Reshaping a minibinder against polyhydroxyalkanoic acid synthase

The starting design is an 83-residue minibinder that lays its second and third helices against polyhydroxyalkanoic acid synthase from Comamonas, represented here by what may be a single domain.

Target sequence: MLRPVSQILIERSHTLGLEAARQHARHWAAQATAKFGVQCRYEAGSTQDVLHFDGSGMQGQLQVSAEQLRLEAELGFLAAMFQEKIEAKLHAQFDAMLAS

Starting design: DDELIEEFRREVERALRNNPNPFQLWSKVQRILERFADRIFREVRRGGGSRRALRRAARLLARLKDIADGAFDYIDRLWDRLQ

The binder's Leu33, Ala37, Phe41, Lys65, Ala68 and Phe72 cover a hydrophobic patch formed by the target's Phe77, Leu78, Met81 and Phe82. Binder aspartates pair with target Lys35, Lys85 and Lys89, while aromatic side chains meet the target's stretch from Ala34 to Phe36. All structures and outcomes here are computed, and none has been checked by experiment.

1. What happens when W26F and W79Q replace two binder tryptophans, the first touching target Phe36 and Lys85, the second target Ala34 and Lys35? The pair is predicted to diminish binding greatly. Both new residues rest only on target Lys35, and the binder loses a backbone hydrogen bond from Gln24 and a salt bridge from Asp76, which suggests that this end of the interface loosens.

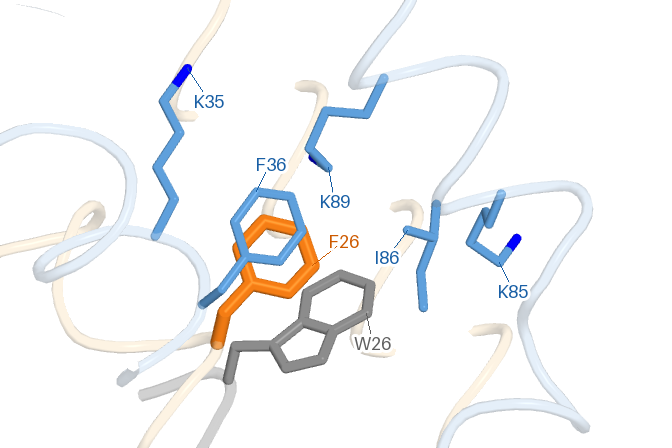
W26F near target Lys35, Phe36 and Lys85, with the old side chain gray, the new one orange and target residues blue. Only one of the repeated predictions is pictured each time, with dashes for its possible hydrogen bonds; the text counts only contacts that most of the models share.

2. Binder Phe23 touches target Ala34, while binder Ala37 and Lys65 cover target Leu78, Met81 and Phe82. How do F23Y, A37Y and K65M fare? Predicted binding diminishes. The new Tyr37 reaches target Phe77 as binder Phe41 loses it, so the added ring may simply displace a useful neighbor.

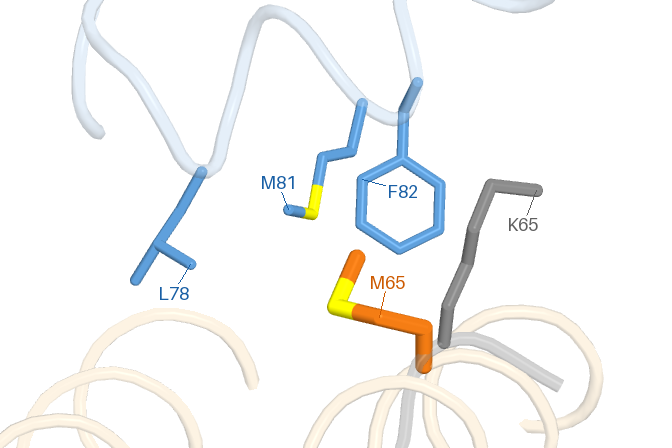
K65M beside target Leu78, Met81 and Phe82.

3. What about F23W, Q30H and L61F, where binder Phe23 meets target Ala34 and the other two old residues only graze the target? This round is predicted to boost binding and becomes the best design so far. Trp23 moves to target Lys35, His30 settles on target Ser56, and Phe61 covers target Phe77 and Met81. Rings at two underused positions plausibly outweigh the loss of a hydrogen bond and a salt bridge elsewhere.

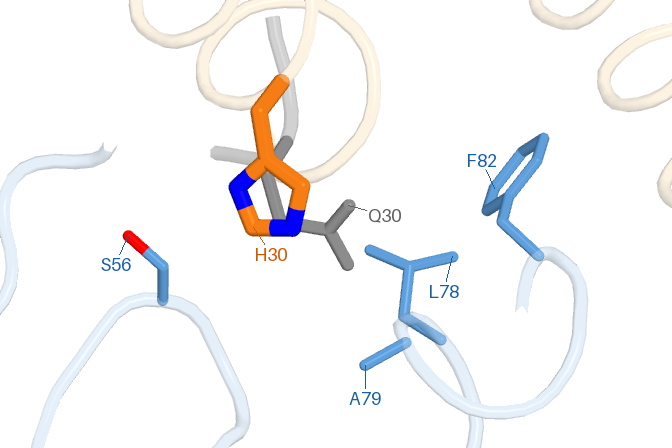
Q30H with target Ser56, Leu78, Ala79 and Phe82.

4. Binder Ala37 lies on target Leu78, and binder Trp79 now on target Lys35 and Phe36. What follows from A37V and W79Q? They are predicted to diminish binding sharply. Gln79 hydrogen-bonds to target Lys89 and Val37 keeps its partner, but binder Phe41 and Phe61 both leave target Phe77, perhaps because the branched valine crowds the patch.

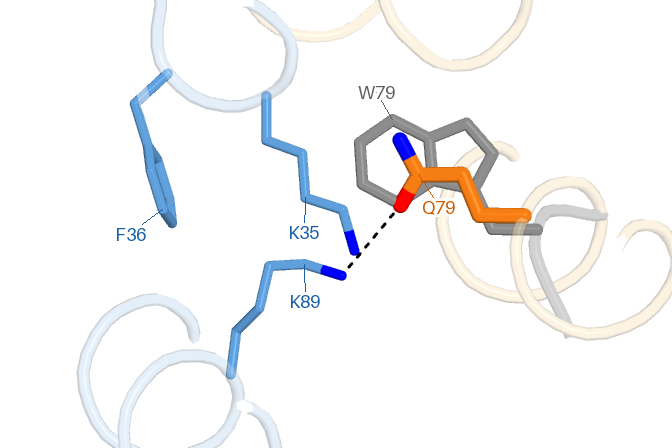
W79Q near target Lys35, Phe36 and Lys89.

5. And if A37V comes with D69N, altering a binder aspartate that touches target Phe82 and pairs with target Lys85? Again, predicted binding is greatly diminished. Val37 touches target Phe77 and Leu78, while Asn69 stays on target Phe82 without the salt bridge. Either the added bulk or the missing charge could be responsible.

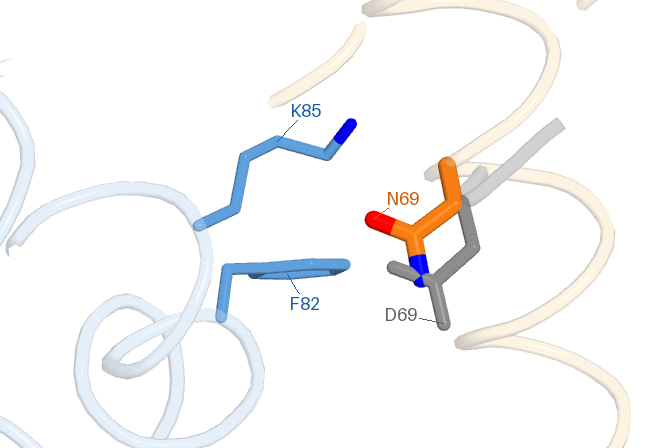
D69N beside target Phe82 and Lys85.

6. Binder Trp26 rests on target Phe36 and Ser56, and binder Leu33 on target Leu78 and Phe82. What do W26N and L33F do? They are predicted to diminish binding by a wide margin. Asn26 hydrogen-bonds to the backbone of target Lys35, and Phe33 adds target Met81. However, target Phe36 loses its tryptophan cover and binder Phe61 leaves target Phe77, probably a poor exchange of nonpolar contact.

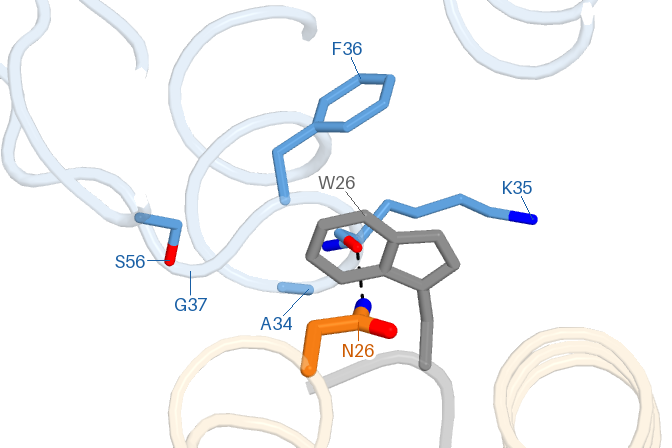
W26N among target Lys35, Phe36, Gly37 and Ser56.

7. Binder Phe41 and Phe61 share target Phe77, and the latter also touches target Met81. How does the design respond to F41R and F61L? Predicted binding diminishes severely. No reliable bound arrangement emerges, so the new contacts are unknown, but trading two rings for a charge and a smaller side chain likely suits this greasy patch poorly.

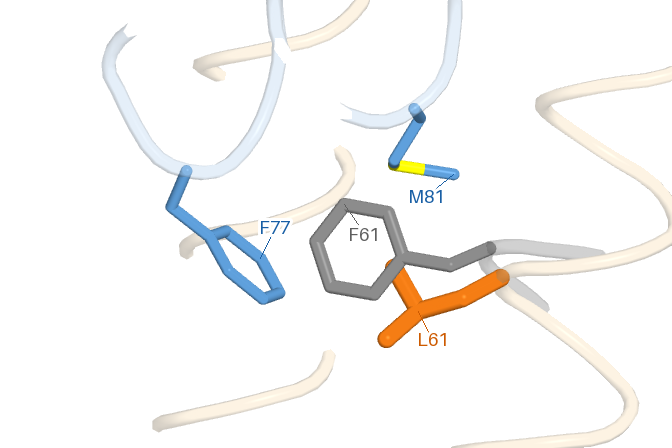
F61L with target Phe77 and Met81.

8. What comes of W26V and H30Y, given that both old residues touch target Ser56 and the tryptophan also meets target Phe36? Together they are predicted to boost binding, and both are carried forward. Val26 fits against target Phe36 and Gly37, while Tyr30 spans target Ser56, Gly57, Leu78 and Ala79. A compact nonpolar residue may leave room for the larger ring one helical turn away to bridge the target's loop and helix.

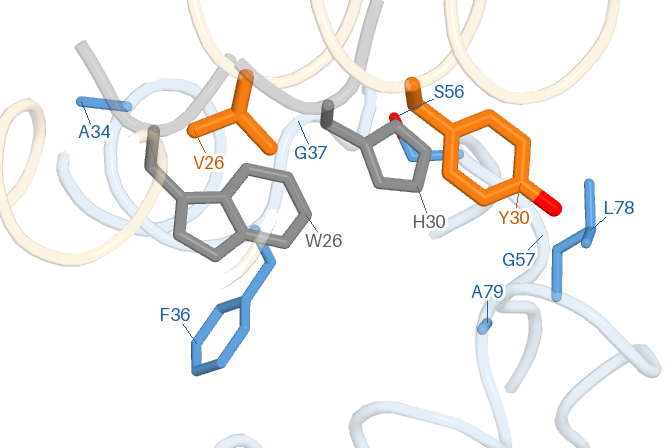
W26V and H30Y among target Phe36, Gly37, Ser56, Gly57, Leu78 and Ala79.

9. Suppose V26F and Y30L alter those same contacts while A68G trims a binder alanine lying on target Phe82: what then? Binding is predicted to diminish steeply. Phe26 touches target Phe36 and Ser56, Leu30 retains only target Ser56, and Gly68 hardly reaches its partner. The lost bridge may matter, as may glycine's tendency to destabilize helices.

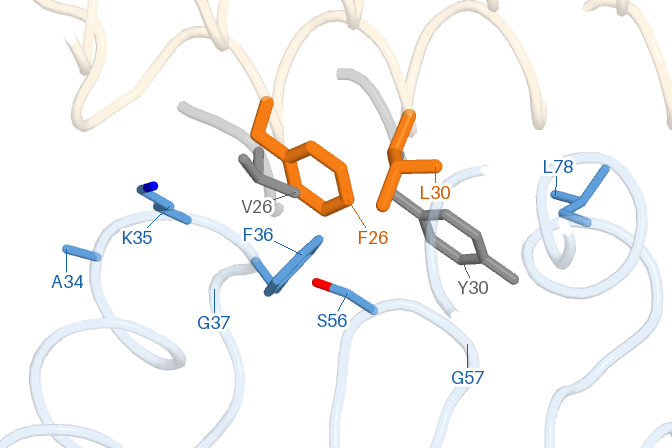
V26F and Y30L near target Phe36, Gly37, Ser56 and Leu78.

10. Binder Trp23 lies along target Ala30, Thr33 and Ala34, whereas binder Ile75 has no lasting target contact. Where do W23Y and I75H lead? They are predicted to diminish binding heavily. Tyr23 keeps only target Ala34, and His75 finds no steady partner. The smaller ring covers less, and histidine might disturb the binder's own packing.

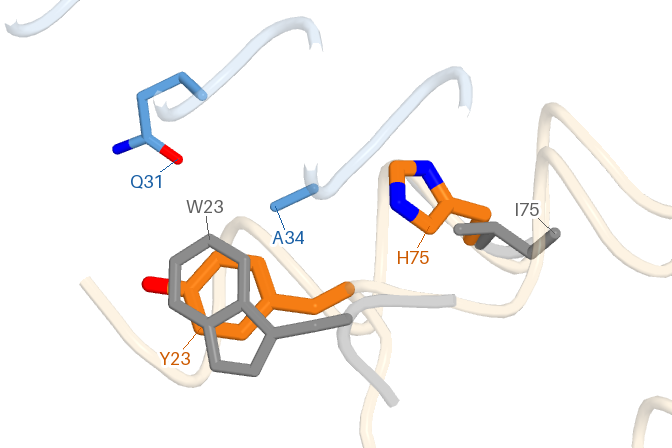
W23Y and I75H near target Gln31 and Ala34, with the old binder laid onto the new pose.

11. Binder Asp69 touches target Phe82 and pairs with target Lys85, and binder Trp79 now meets only target Ala34. What if D69N and W79Q are combined? The combination is predicted to boost binding and becomes the best design so far. Asn69 lies against target Phe82 and Lys85, while binder Gln79 and Lys65 hydrogen-bond to the target backbone at Ala34 and Met81, respectively, possibly repaying the lost salt bridge. The earlier setbacks with these substitutions may therefore reflect their companions or the surrounding design.

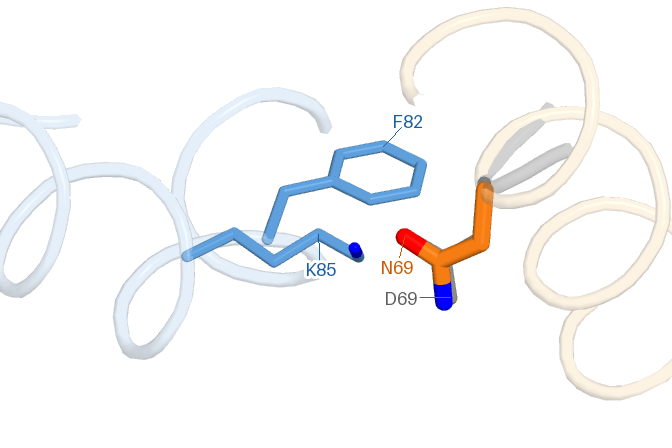
D69N with target Phe82 and Lys85.

12. How do F41W and N69T play out, with the old ring on target Phe77 and the asparagine on target Phe82 and Lys85? Predicted binding is essentially unchanged, and neither is kept. Trp41 still covers target Phe77 and Thr69 still meets target Lys85, so they seem to do much the same work as before.

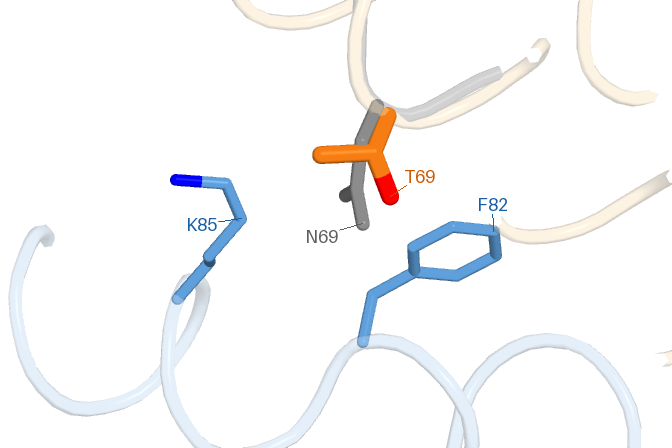
N69T beside target Phe82 and Lys85.

13. Binder Ser27 sits against target Gly37, and binder Ala68 against target Phe82. What is the effect of S27Q and A68I? They are predicted to diminish binding markedly. Gln27 only brushes the target, and Ile68 gains no new partner. These close-fitting positions may lack room for larger side chains.

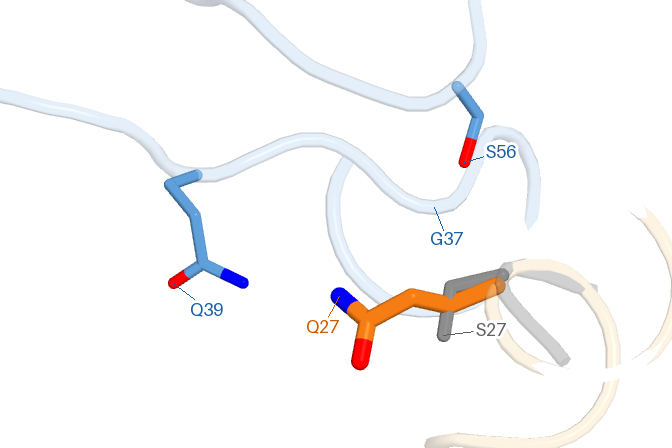
S27Q near target Gly37, Gln39 and Ser56.

14. Binder Tyr30 touches target Ser56, Ala79 and Phe82, binder Phe61 covers target Phe77 and Met81, and binder Asp76 pairs with target Lys35 and Lys89. What do Y30T, F61W and D76W bring? Predicted binding diminishes greatly. Both tryptophans spread over more of the target, but Thr30 holds only target Ser56 and both salt bridges vanish. Extra surface apparently cannot make up for these losses.

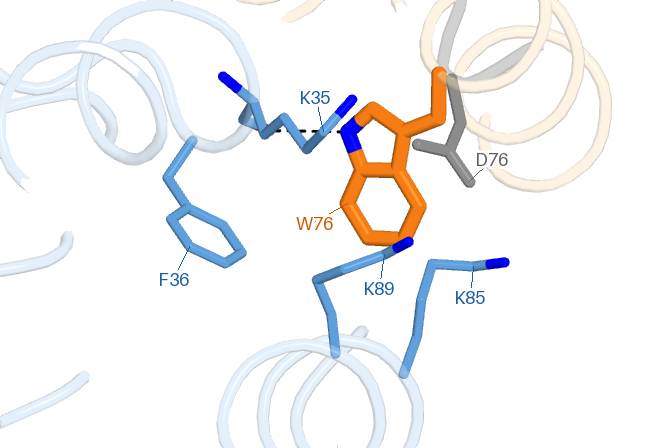
D76W among target Lys35, Phe36, Lys85 and Lys89.

15. Binder Lys65 and Phe72 both touch target Phe82, and the lysine hydrogen-bonds to the backbone of target Met81. What of K65M and F72W? This pair is predicted to diminish binding strongly. Both keep their nonpolar contacts, but methionine cannot donate that hydrogen bond, and binder Phe61 slips off target Phe77. The missing bond or the bulkier ring could explain the result.

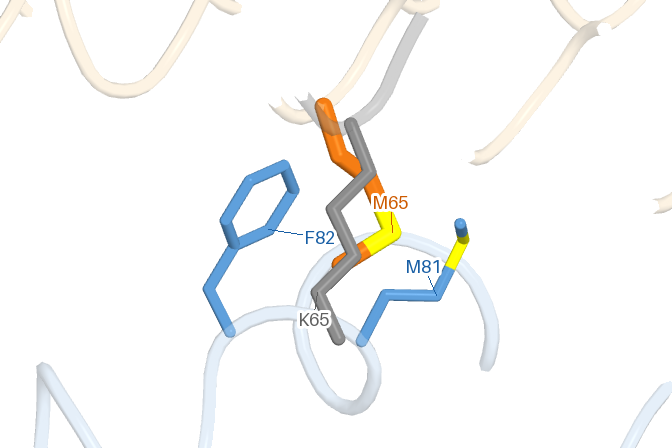
K65M beside target Met81 and Phe82.

16. Binder Leu33 and Asn69 both meet target Phe82, the latter also target Lys85. How do L33Q and N69D turn out? Binding is predicted to diminish substantially. The salt bridge to target Lys85 returns, but Gln33 merely skims the patch and binder Lys65 loses its hydrogen bond to the target backbone. A polar amide is probably a poor replacement for leucine here.

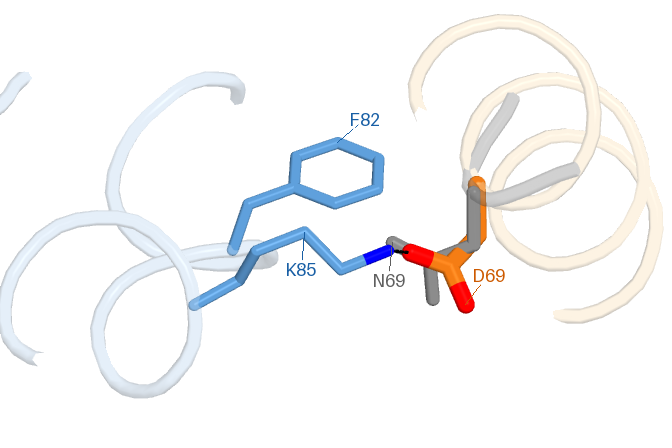
N69D with target Phe82 and Lys85.

17. Binder Glu34 lies on target Leu78, binder Asn69 on target Phe82 and Lys85, and binder Asp76 between target Lys35 and Lys89. What results from E34H, N69E and D76L? They are predicted to diminish binding sharply. All three keep their neighbors, but Leu76 cannot form salt bridges and binder Lys65 again loses its hydrogen bond, so weaker polar pairing is a likely cause.

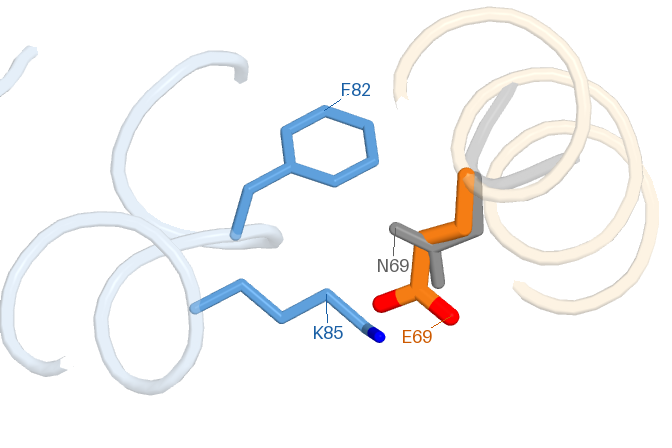
N69E near target Phe82 and Lys85.

The best design overall comes from round 11 and carries F23W, W26V, Q30Y, L61F, D69N and W79Q. Together these are predicted to boost binding greatly over the start, with a confidently modelled interface.

Final design: DDELIEEFRREVERALRNNPNPWQLVSKVYRILERFADRIFREVRRGGGSRRALRRAARLFARLKDIANGAFDYIDRLQDRLQ

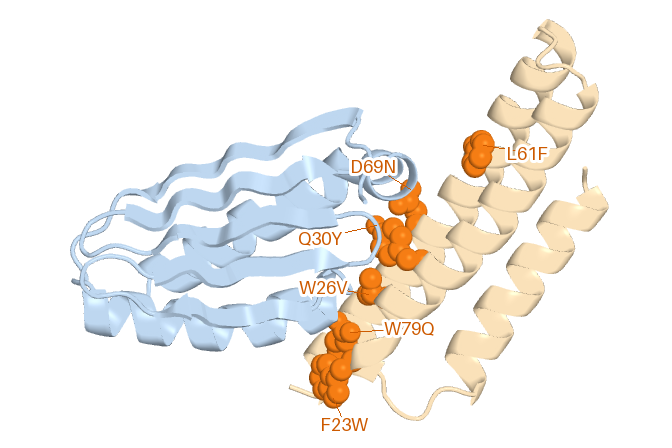
The final complex, with the target pale blue, the binder pale orange and side chains that differ from the start as orange spheres.

Because substitutions always come in groups here, the lessons for single positions are inferences. Over the target's Phe77, Leu78, Met81 and Phe82, the predictions favor a fitted nonpolar cover: aromatic rings at binder positions 41 and 61, phenylalanine at 72, leucine at 33, and small alanines at 37 and 68. Toward the target's loops, they favor a compact binder Val26 beside a far-reaching Tyr30, with Trp23 nearby.

Around that core, the predictions favor binder Asp73, Asp76 and Asp80 facing the target's lysines, binder Lys65 and Gln79 bonding to its backbone, and a small polar residue at binder position 69. They disfavor designs that enlarge binder positions 27, 37 or 68, put polar side chains at 33 or 41, remove the ring at 30, or trade the charge at 76 for hydrophobic bulk.